User: What is the target, and where is the site?

Model: It is an ACT domain-containing protein from a Rhodospirillaceae bacterium, possibly just one domain of it. The site is a face of β-strands with adjoining loops, and the binder is a nanobody.

User: The target sequence is MSADFHRPQPSSGHNKPTTYDFVVYAEATPDVMPRVLDQFAKRSLVSTRWYSASVDGFAPQLQIDVRVSGVDEHQACHIARCLERLVHVQEVATARG

The starting nanobody is QVQLVEYGGGSVQAGGYLRLSCVASGSTFGIFWMGWYRQAPGKERELVASIIGHRFTEYADSVKGRFTISRDNAKNTVYLQMNSLKPEDTAVYYCAARLIGEPSYEYWGQGTQVTVSS

This is the structural model for those sequences.
Amino acid sequence: MSADFHRPQPSSGHNKPTTYDFVVYAEATPDVMPRVLDQFAKRSLVSTRWYSASVDGFAPQLQIDVRVSGVDEHQACHIARCLERLVHVQEVATARG
Amino acid sequence: QVQLVEYGGGSVQAGGYLRLSCVASGSTFGIFWMGWYRQAPGKERELVASIIGHRFTEYADSVKGRFTISRDNAKNTVYLQMNSLKPEDTAVYYCAARLIGEPSYEYWGQGTQVTVSS
């Protein structure tokens, strides 16, 4: 079997929301920050840490880091996919914090 | 606690090639950006090439078409293939990495010297 069969499964009866970090690389336009924020706000998620800065690059780019608690893996993957669809967003990655 | 070590530097004649590697060790889960910088004597350090995730690559105009960045996640290694080298490429080359969840922090290697003689 070529697929990874060792993916952990949660304990029966308990799914624990946890902390996820998102990183977004985007073109540095005035509207990209509000659009990224809206993806969390419309889901009633308050970030526990938000950071953005211009990054070394070959064109004007922003790195936007958002940490949220109280989401599970399915929610985190869904949010990441929605972020990837935003205008001016170039790359999105997420990891459990 | 990520450590980066560069390999593959050296001296080569103009028109030659070198392949640099940067091996990451430690808590390498979550490395999503890696890049190569260079600094020549008396000049500011400059970004030469970067890779975000697995395939989003960018290059300085001065090296486009000559340099290629690539990444082997199984070996926690990033490479810089440098072809058609020019004396202007002479510099110390540094590897850097950024992790998800550690904003504003970059991990740096110690650097490796590349010398291109005419």
């Amino acid at each position: 079997m070529s697929a990874d069969f060792h993916r952990p499964q949660p304990s029966s009866g308990h799914n624990k929301p946890t902390t996820y970090d998102f990183v977004v690389y985007a073109e540095a336009t005035p509207d990209v920050m509000p659009r990224v924020l809206d993806q969390f706000a419309k889901r009633s998620l308050v970030s526990t840490r938000w950071y953005s800065a211009s990054v070394d690059g070959f064109a004007p780019q922003l790195q936007i880091d958002v940490r949220v608690s109280g989401v599970d893996e399915h929610q985190a993957c869904h949010i990441a996919r929605c972020l990837e669809r935003l205008v001016h967003v170039q790359e999105v990655a997420t990891a459990r914090g | 606690q990520v450590q980066l070590v560069e390999y593959g530097g050296g001296s080569v004649q103009a028109g030659g090639y070198l392949r640099l590697s940067c091996v990451a060790s430690g808590s390498t889960f979550g490395i999503f950006w890696m890049g190569w910088y260079r600094q020549a004597p008396g000049k500011e350090r400059e970004l030469v090439a970067s890779i975000i995730g697995h395939r989003f690559t960018e290059y300085a105009d001065s090296v486009k078409g000559r340099f290629t960045i690539s990444r082997d996640n199984a070996k926690n290694t990033v490479y810089l293939q440098m072809n058609s080298l020019k004396p202007e490429d002479t510099a110390v080359y540094y590897c850097a990495a950024r992790l998800i969840g550690e904003p504003s922090y970059e991990y740096w290697g110690q650097g490796t010297q590349v010398t291109v003689s005419s």

Model: Residues are numbered sequentially along each chain, not by an antibody scheme, and all mutations are in the nanobody. Every structure and binding outcome here is computed, not measured.

User: What does p.Gly30Arg do? Gly30, in CDR1, has no consistent contact with the target.

Model: Predicted binding is much stronger, and this mutant becomes the current lead. Arg30 forms a salt bridge with target Asp21 and a hydrogen bond to the backbone of target Arg96. Its long, positive side chain probably reaches partners that glycine cannot.

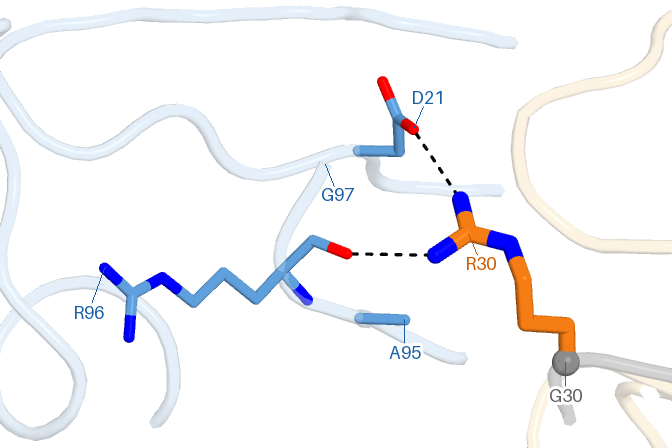
The p.Gly30Arg site is shown with target Asp21, Ala95 and Arg96, the old side chain in gray, the new in orange and the target's residues in blue. In every panel, a dashed line is a polar contact in that particular model; the text counts only contacts that most of the models share.

User: And p.Phe56Tyr? Phe56, in CDR2, rests against target Gln90 and Glu91.

Model: It scores level with the current lead and is not kept. Tyr56 retains those contacts and adds hydrogen bonds to target Gln61 and Gln90, which may only repay the cost of taking its hydroxyl out of water.

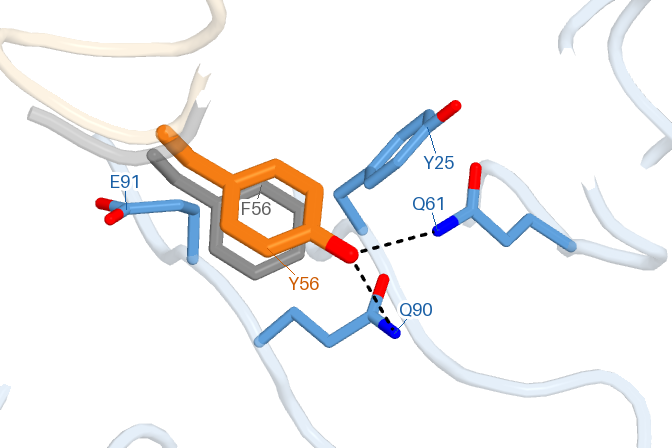
A close-up shows p.Phe56Tyr with target Gln61, Gln90 and Glu91.

User: Ile100, in CDR3, lies against target Asp21, Val23, Ala93 and Ala95. How does p.Ile100Leu fare?

Model: It comes out far behind in the prediction. Leu100 holds only Val23. The nanobody's Arg30, Trp33 and Tyr37 also lose contacts with target Arg96, Tyr25 and Asp56, respectively. The two side chains are equally hydrophobic, so isoleucine's branching near the backbone probably fits this patch better.

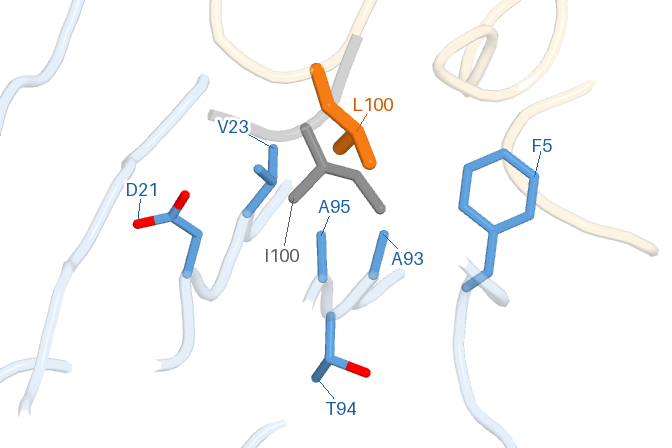
Target Asp21, Val23, Ala93 and Ala95 accompany p.Ile100Leu.

User: What about p.Glu58Ile with p.Gly101His? Glu58, in CDR2, touches target Phe58 and hydrogen-bonds to Gln61. In CDR3, the Gly101 backbone bonds to target Arg49.

Model: The pair is computed to be highly unfavorable. No reliable binding arrangement emerges, so there are no new contacts to interpret, and neither mutation can be singled out.

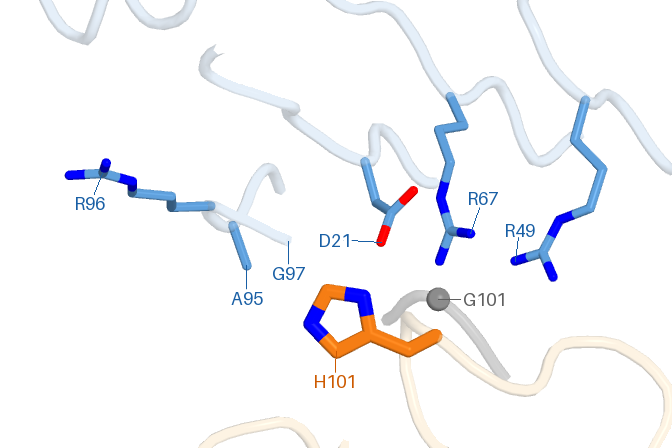
The p.Gly101His site appears with target Asp21, Arg49 and Arg67.

User: Phe32, in CDR1, sits on target Val23 and Tyr25. What happens with p.Phe32Trp?

Model: It is expected to enhance affinity, and it joins Arg30 in the current lead. Trp32 keeps both contacts and reaches target Gln63, so the larger ring probably covers more of the sheet. The nanobody's Phe56 and Glu58 now engage target Tyr25, while Trp33 leaves it. The hydrogen bonds from Glu58 to target Gln61 and from Ser104 to target Tyr51 disappear.

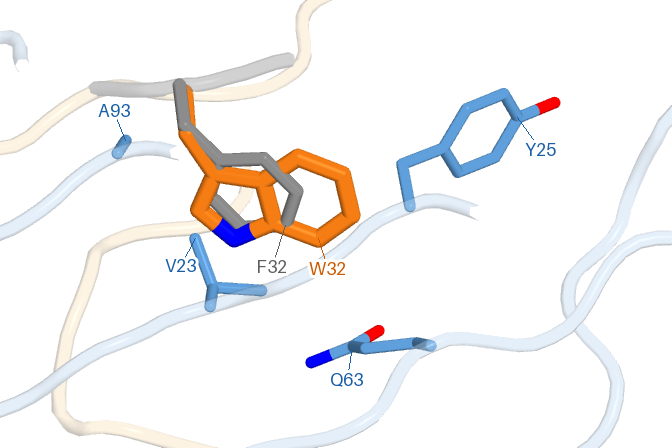
This view shows p.Phe32Trp with target Val23, Tyr25 and Gln63.

User: What does p.Gly101Tyr do at the glycine that bonds to target Arg49?

Model: It scores far below the current lead. Tyr101 meets target Phe5 and hydrogen-bonds to Asp21, but the nanobody moves. Arg30 loses its salt bridge and hydrogen bond, and Trp32 slides from target Val23 toward Glu91 and Ala93. The original arrangement probably leaves no room for a ring at 101.

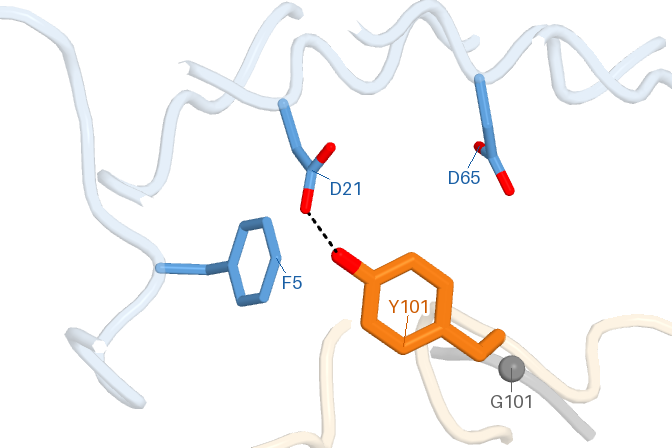
For p.Gly101Tyr, the old binder is overlaid on the new pose, with target Phe5, Asp21 and Asp65.

User: And p.Trp32His with p.Gly101Asn? Trp32 covers target Val23, Tyr25 and Gln63, and Gly101 bonds to Arg49.

Model: Predicted binding is much weaker, and the model finds no placement it can support. A smaller ring at 32, crowding at 101, or both could be responsible.

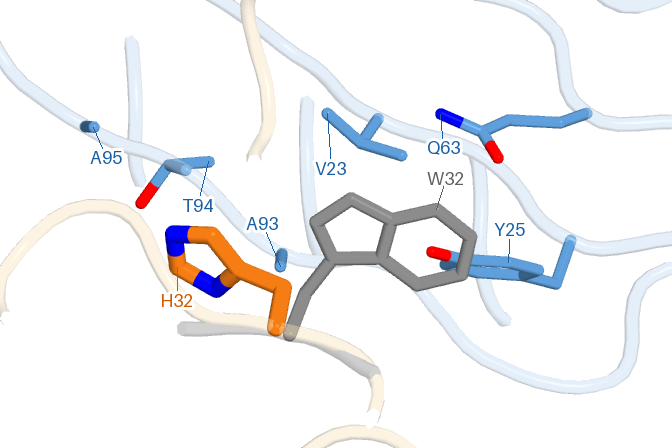
The p.Trp32His site is drawn with target Val23, Tyr25 and Gln63.

User: Phe56 now touches target Tyr25 as well as Gln90 and Glu91. How does p.Phe56Tyr do in this setting?

Model: The prediction is essentially unchanged, so Phe56 stays. Tyr56 preserves those contacts and hydrogen-bonds to Gln90. Again, the ring seems to do the work, with or without a hydroxyl.

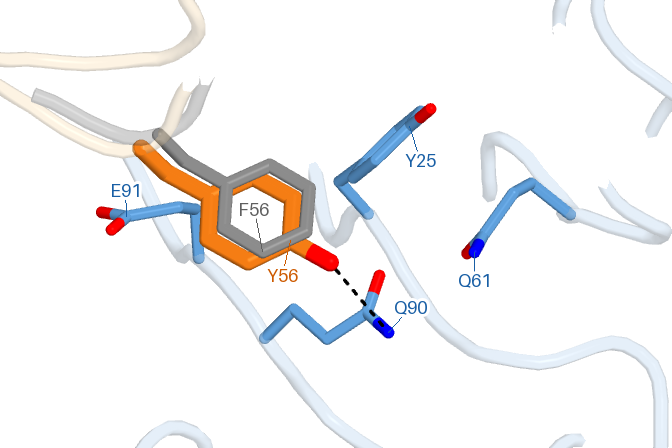
Here p.Phe56Tyr is shown with target Tyr25, Gln90 and Glu91.

User: Phe29, in CDR1, makes no lasting target contact. What about p.Phe29Val?

Model: It is computed to be neutral and is not kept. Val29 does not engage the target either, which probably explains why shrinking the side chain matters little.

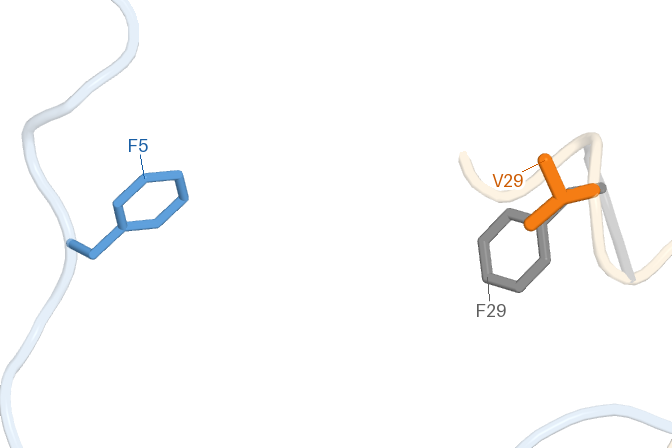
A close-up shows p.Phe29Val and target Phe5.

User: And p.Phe29Ser, at the same unengaged position?

Model: It scores about even, leaving the current lead in place. Ser29 also finds no partner, so hydrophobicity appears unnecessary here.

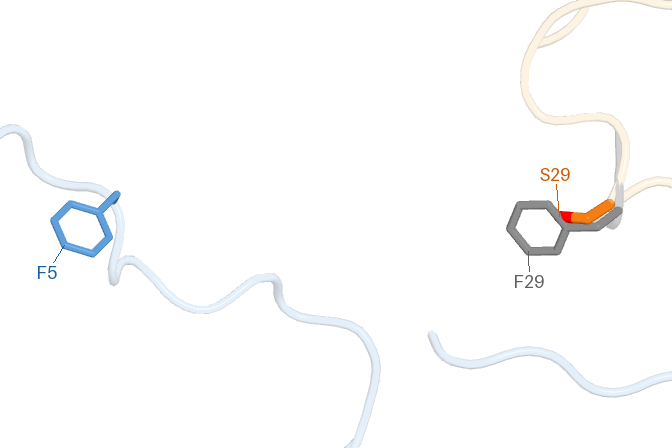
Target Phe5 is drawn with p.Phe29Ser.

User: What about p.Ile52Val with p.Glu58Ser, both in CDR2? Ile52 contacts target Tyr25 and Glu91, while Glu58 bonds to Tyr25 and touches the target's Phe58.

Model: This mutant comes out ahead in the prediction, and both mutations enter the current lead. Val52 keeps isoleucine's contacts. Ser58 still touches target Phe58 but gives up the Tyr25 bond, and the nanobody's Arg98 gains a hydrogen bond to target Gln63. Smaller side chains may let the surfaces settle together, or removing a negative charge may help near the target's acidic residues. Neither mutation can take the credit alone.

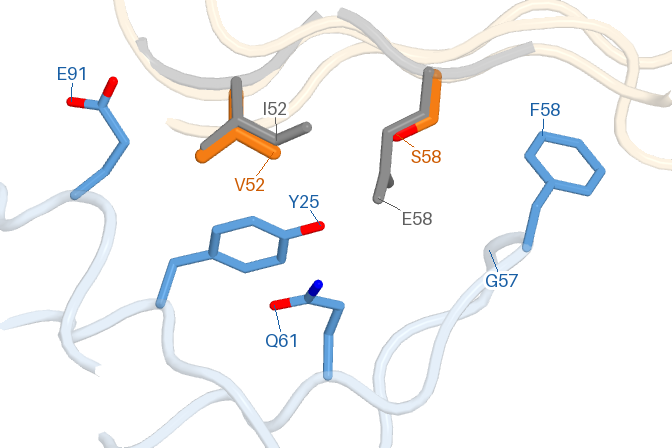
Both p.Ile52Val and p.Glu58Ser appear with target Tyr25, Phe58 and Glu91.

User: Tyr59, in CDR2, only grazes target Phe58. What does p.Tyr59Leu do?

Model: Predicted binding is about the same, so Tyr59 stays. Leu59 makes equally marginal contact, suggesting that this position lies at the rim.

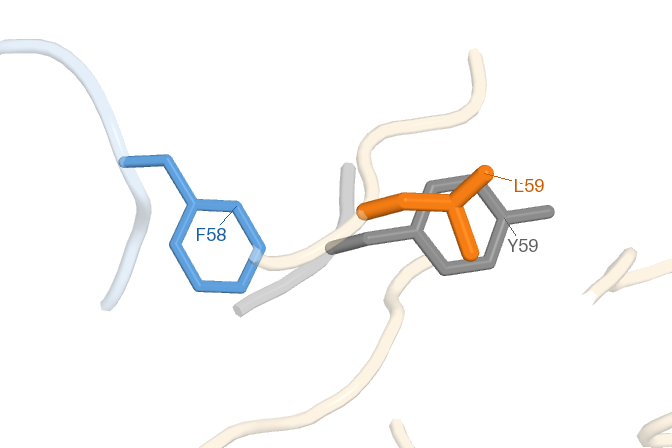
This view shows p.Tyr59Leu with target Phe58.

User: How about p.Phe29Leu, where phenylalanine still has no regular partner?

Model: It ties with the current lead in the prediction and is set aside. Leu29 remains outside the interface, like valine and serine.

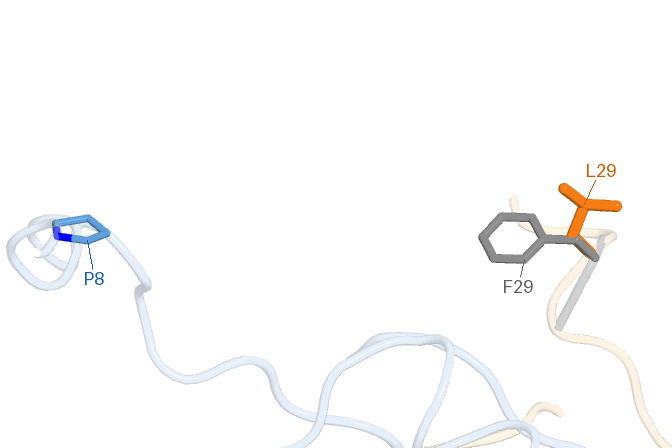
The p.Phe29Leu site is shown with target Pro8.

User: And p.Gly53Thr with p.Ser104Gly? Gly53, in CDR2, brushes target Glu91, and Ser104, in CDR3, rests on target Tyr51.

Model: Expected affinity hardly changes, and neither is kept. Thr53 presses against Glu91 and hydrogen-bonds to it, while Gly104 nearly loses Tyr51 and Arg98 loses its bond to target Gln63. Gains and losses may cancel.

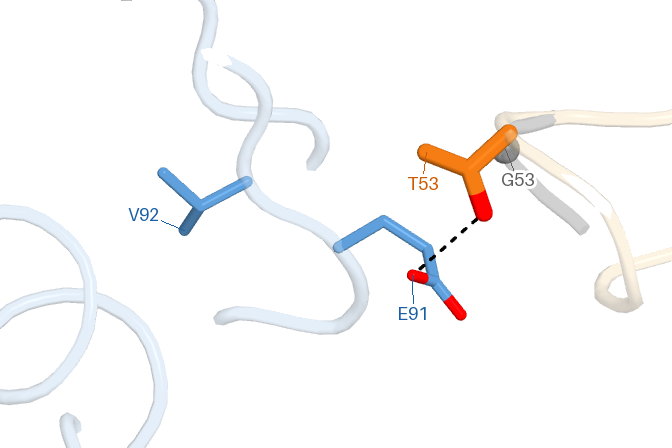
Target Glu91 and Val92 are drawn with p.Gly53Thr.

User: What does p.Trp32Tyr do to the residue spanning target Val23, Tyr25 and Gln63?

Model: It is expected to reduce affinity sharply. Tyr32 keeps Val23 and hydrogen-bonds to Gln63, but loses Tyr25, and the nanobody's Arg98 no longer bonds to Gln63. Phenylalanine and tryptophan both reach Tyr25, so the hydroxyl may draw the ring away from it and compete with Arg98.

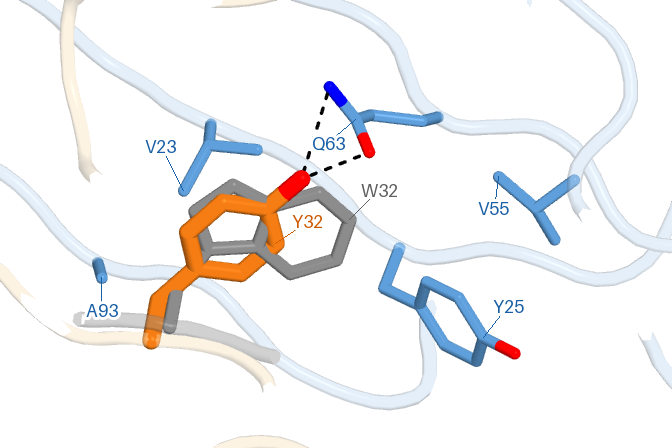
A close-up shows p.Trp32Tyr with target Val23, Tyr25 and Gln63.

User: What about p.Phe29Lys with p.Gly101Leu? Phe29 is off the interface, and Gly101 bonds to target Arg49.

Model: The mutant scores far below the current lead. Lys29 stays unengaged, while Leu101 contacts target Asp65 and bonds to it through the backbone. The nanobody is displaced: Arg30 loses target Arg96, and Trp32 trades Tyr25 for Glu91 and Ala93. Bulk at 101 is the likelier cause, though this pair does not isolate it.

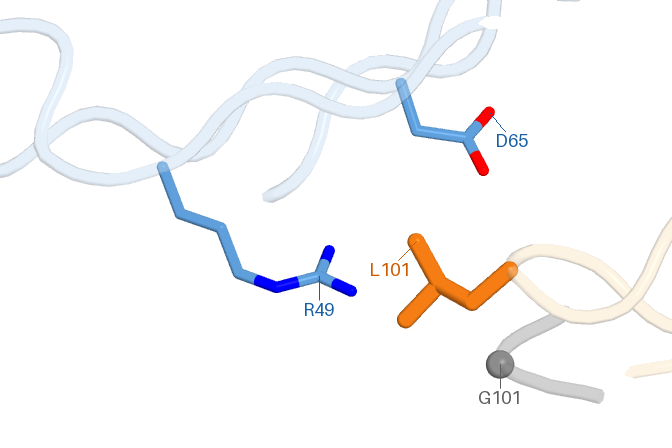
For p.Gly101Leu, the old binder is superimposed on the new pose, with target Arg49 and Asp65.

User: And p.Tyr59Lys, at the tyrosine that skims target Phe58?

Model: It is computed to make no real difference and is not adopted. Lys59 skims the same residue, so even a charge seems tolerated at this edge.

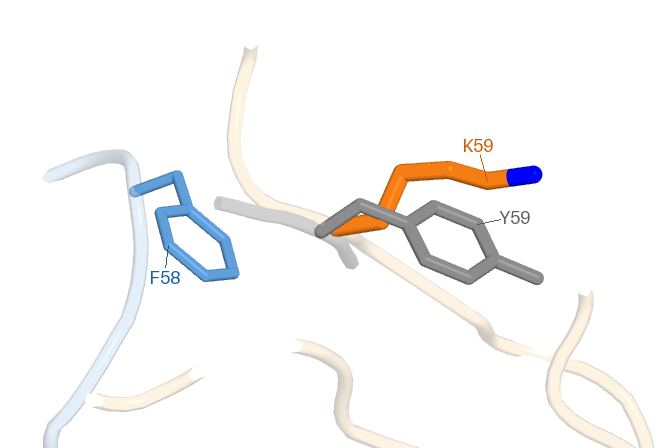
Here p.Tyr59Lys appears with target Phe58.

User: How does p.Phe29Tyr fare with p.Gly101Tyr? Again, Phe29 has no partner and Gly101 holds target Arg49.

Model: Predicted binding is far weaker. Tyr29 stays clear of the target, and Tyr101 touches and bonds to target Asp21. The nanobody repositions, breaking the bonds from Arg30, Tyr37 and Arg98 to target Arg96, Asp56 and Gln63, respectively. Tyr101 alone has a similar effect on an earlier lead, so it is probably responsible.

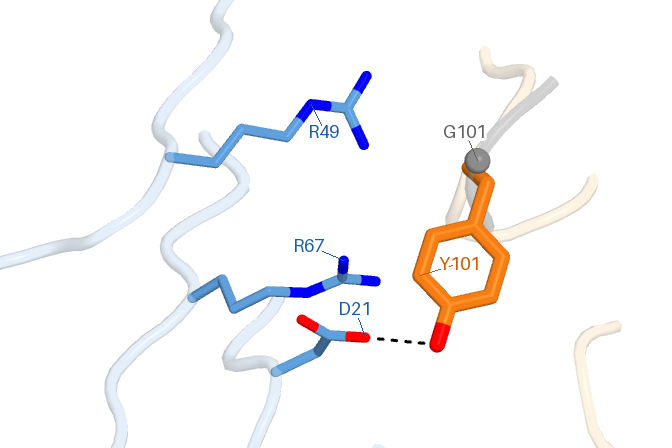
The old binder is overlaid on the new pose for p.Gly101Tyr, with target Asp21, Arg49 and Arg67.

User: And p.Trp32Ile with p.Gly53Asn? Trp32 lies across target Val23, Tyr25 and Gln63, and Gly53 brushes Glu91.

Model: The pair comes out well behind in the prediction, by a large margin. Ile32 touches Val23 and Ala93 but misses Tyr25 and Gln63, and the nanobody's Phe56 also loses Tyr25. Asn53 only grazes target Glu91 and Val92. Losing the broad ring is a plausible cause, but Asn53 may contribute.

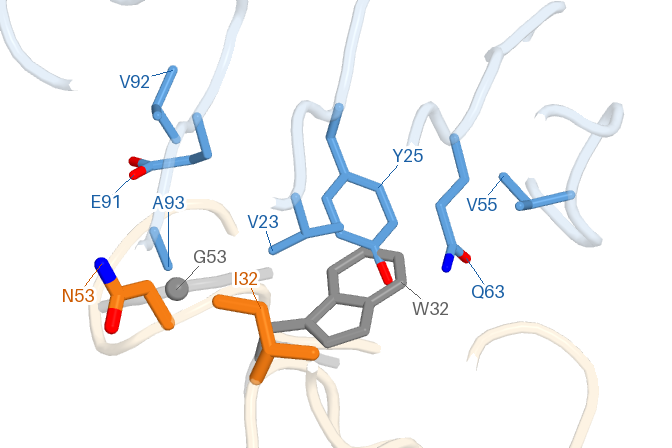
Both p.Trp32Ile and p.Gly53Asn are shown with target Val23, Tyr25, Gln63 and Glu91.

User: Which design is best overall?

Model: The one carrying p.Gly30Arg, p.Phe32Trp, p.Ile52Val and p.Glu58Ser. It scores far above the start, with a confidently predicted interface.

Its sequence is QVQLVEYGGGSVQAGGYLRLSCVASGSTFRIWWMGWYRQAPGKERELVASIVGHRFTSYADSVKGRFTISRDNAKNTVYLQMNSLKPEDTAVYYCAARLIGEPSYEYWGQGTQVTVSS

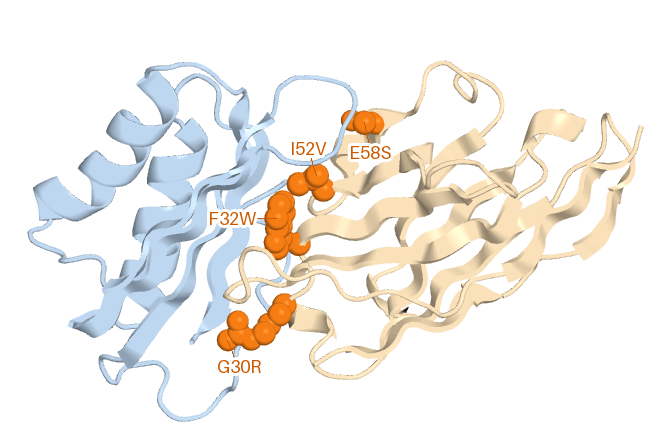
The whole final complex shows the target in pale blue, the binder in pale orange and the side chains that differ from the start as orange spheres.

User: What does this target want from a binder?

Model: The predictions favor tryptophan at nanobody position 32, spanning target Val23, Tyr25 and Gln63, and isoleucine at 100, over target Asp21, Val23 and Ala93 to Ala95. They favor arginine at 30, which in the final model touches target Ala95 and bonds to the Arg96 backbone, though its earlier salt bridge is not evident there. Glycine suits 101, with its backbone bonded to target Arg49. In CDR2, they favor Val52 and Ser58 as a pair, and either phenylalanine or tyrosine at 56.

The nanobody's Tyr37 and Leu47 hold the target loop around Asp56, Arg98 bonds to target Gln63, and Pro103 lies against target Arg49, Tyr51 and Asp65, though none of these is varied. Positions 29 and 59 tolerate every single mutation tried.

The predictions argue against larger residues at 101, leucine at 100 and tyrosine at 32, with histidine and isoleucine at 32 also suspect. An added hydrogen bond is no guarantee of stronger predicted binding, especially when it comes at the cost of the fit across the sheet.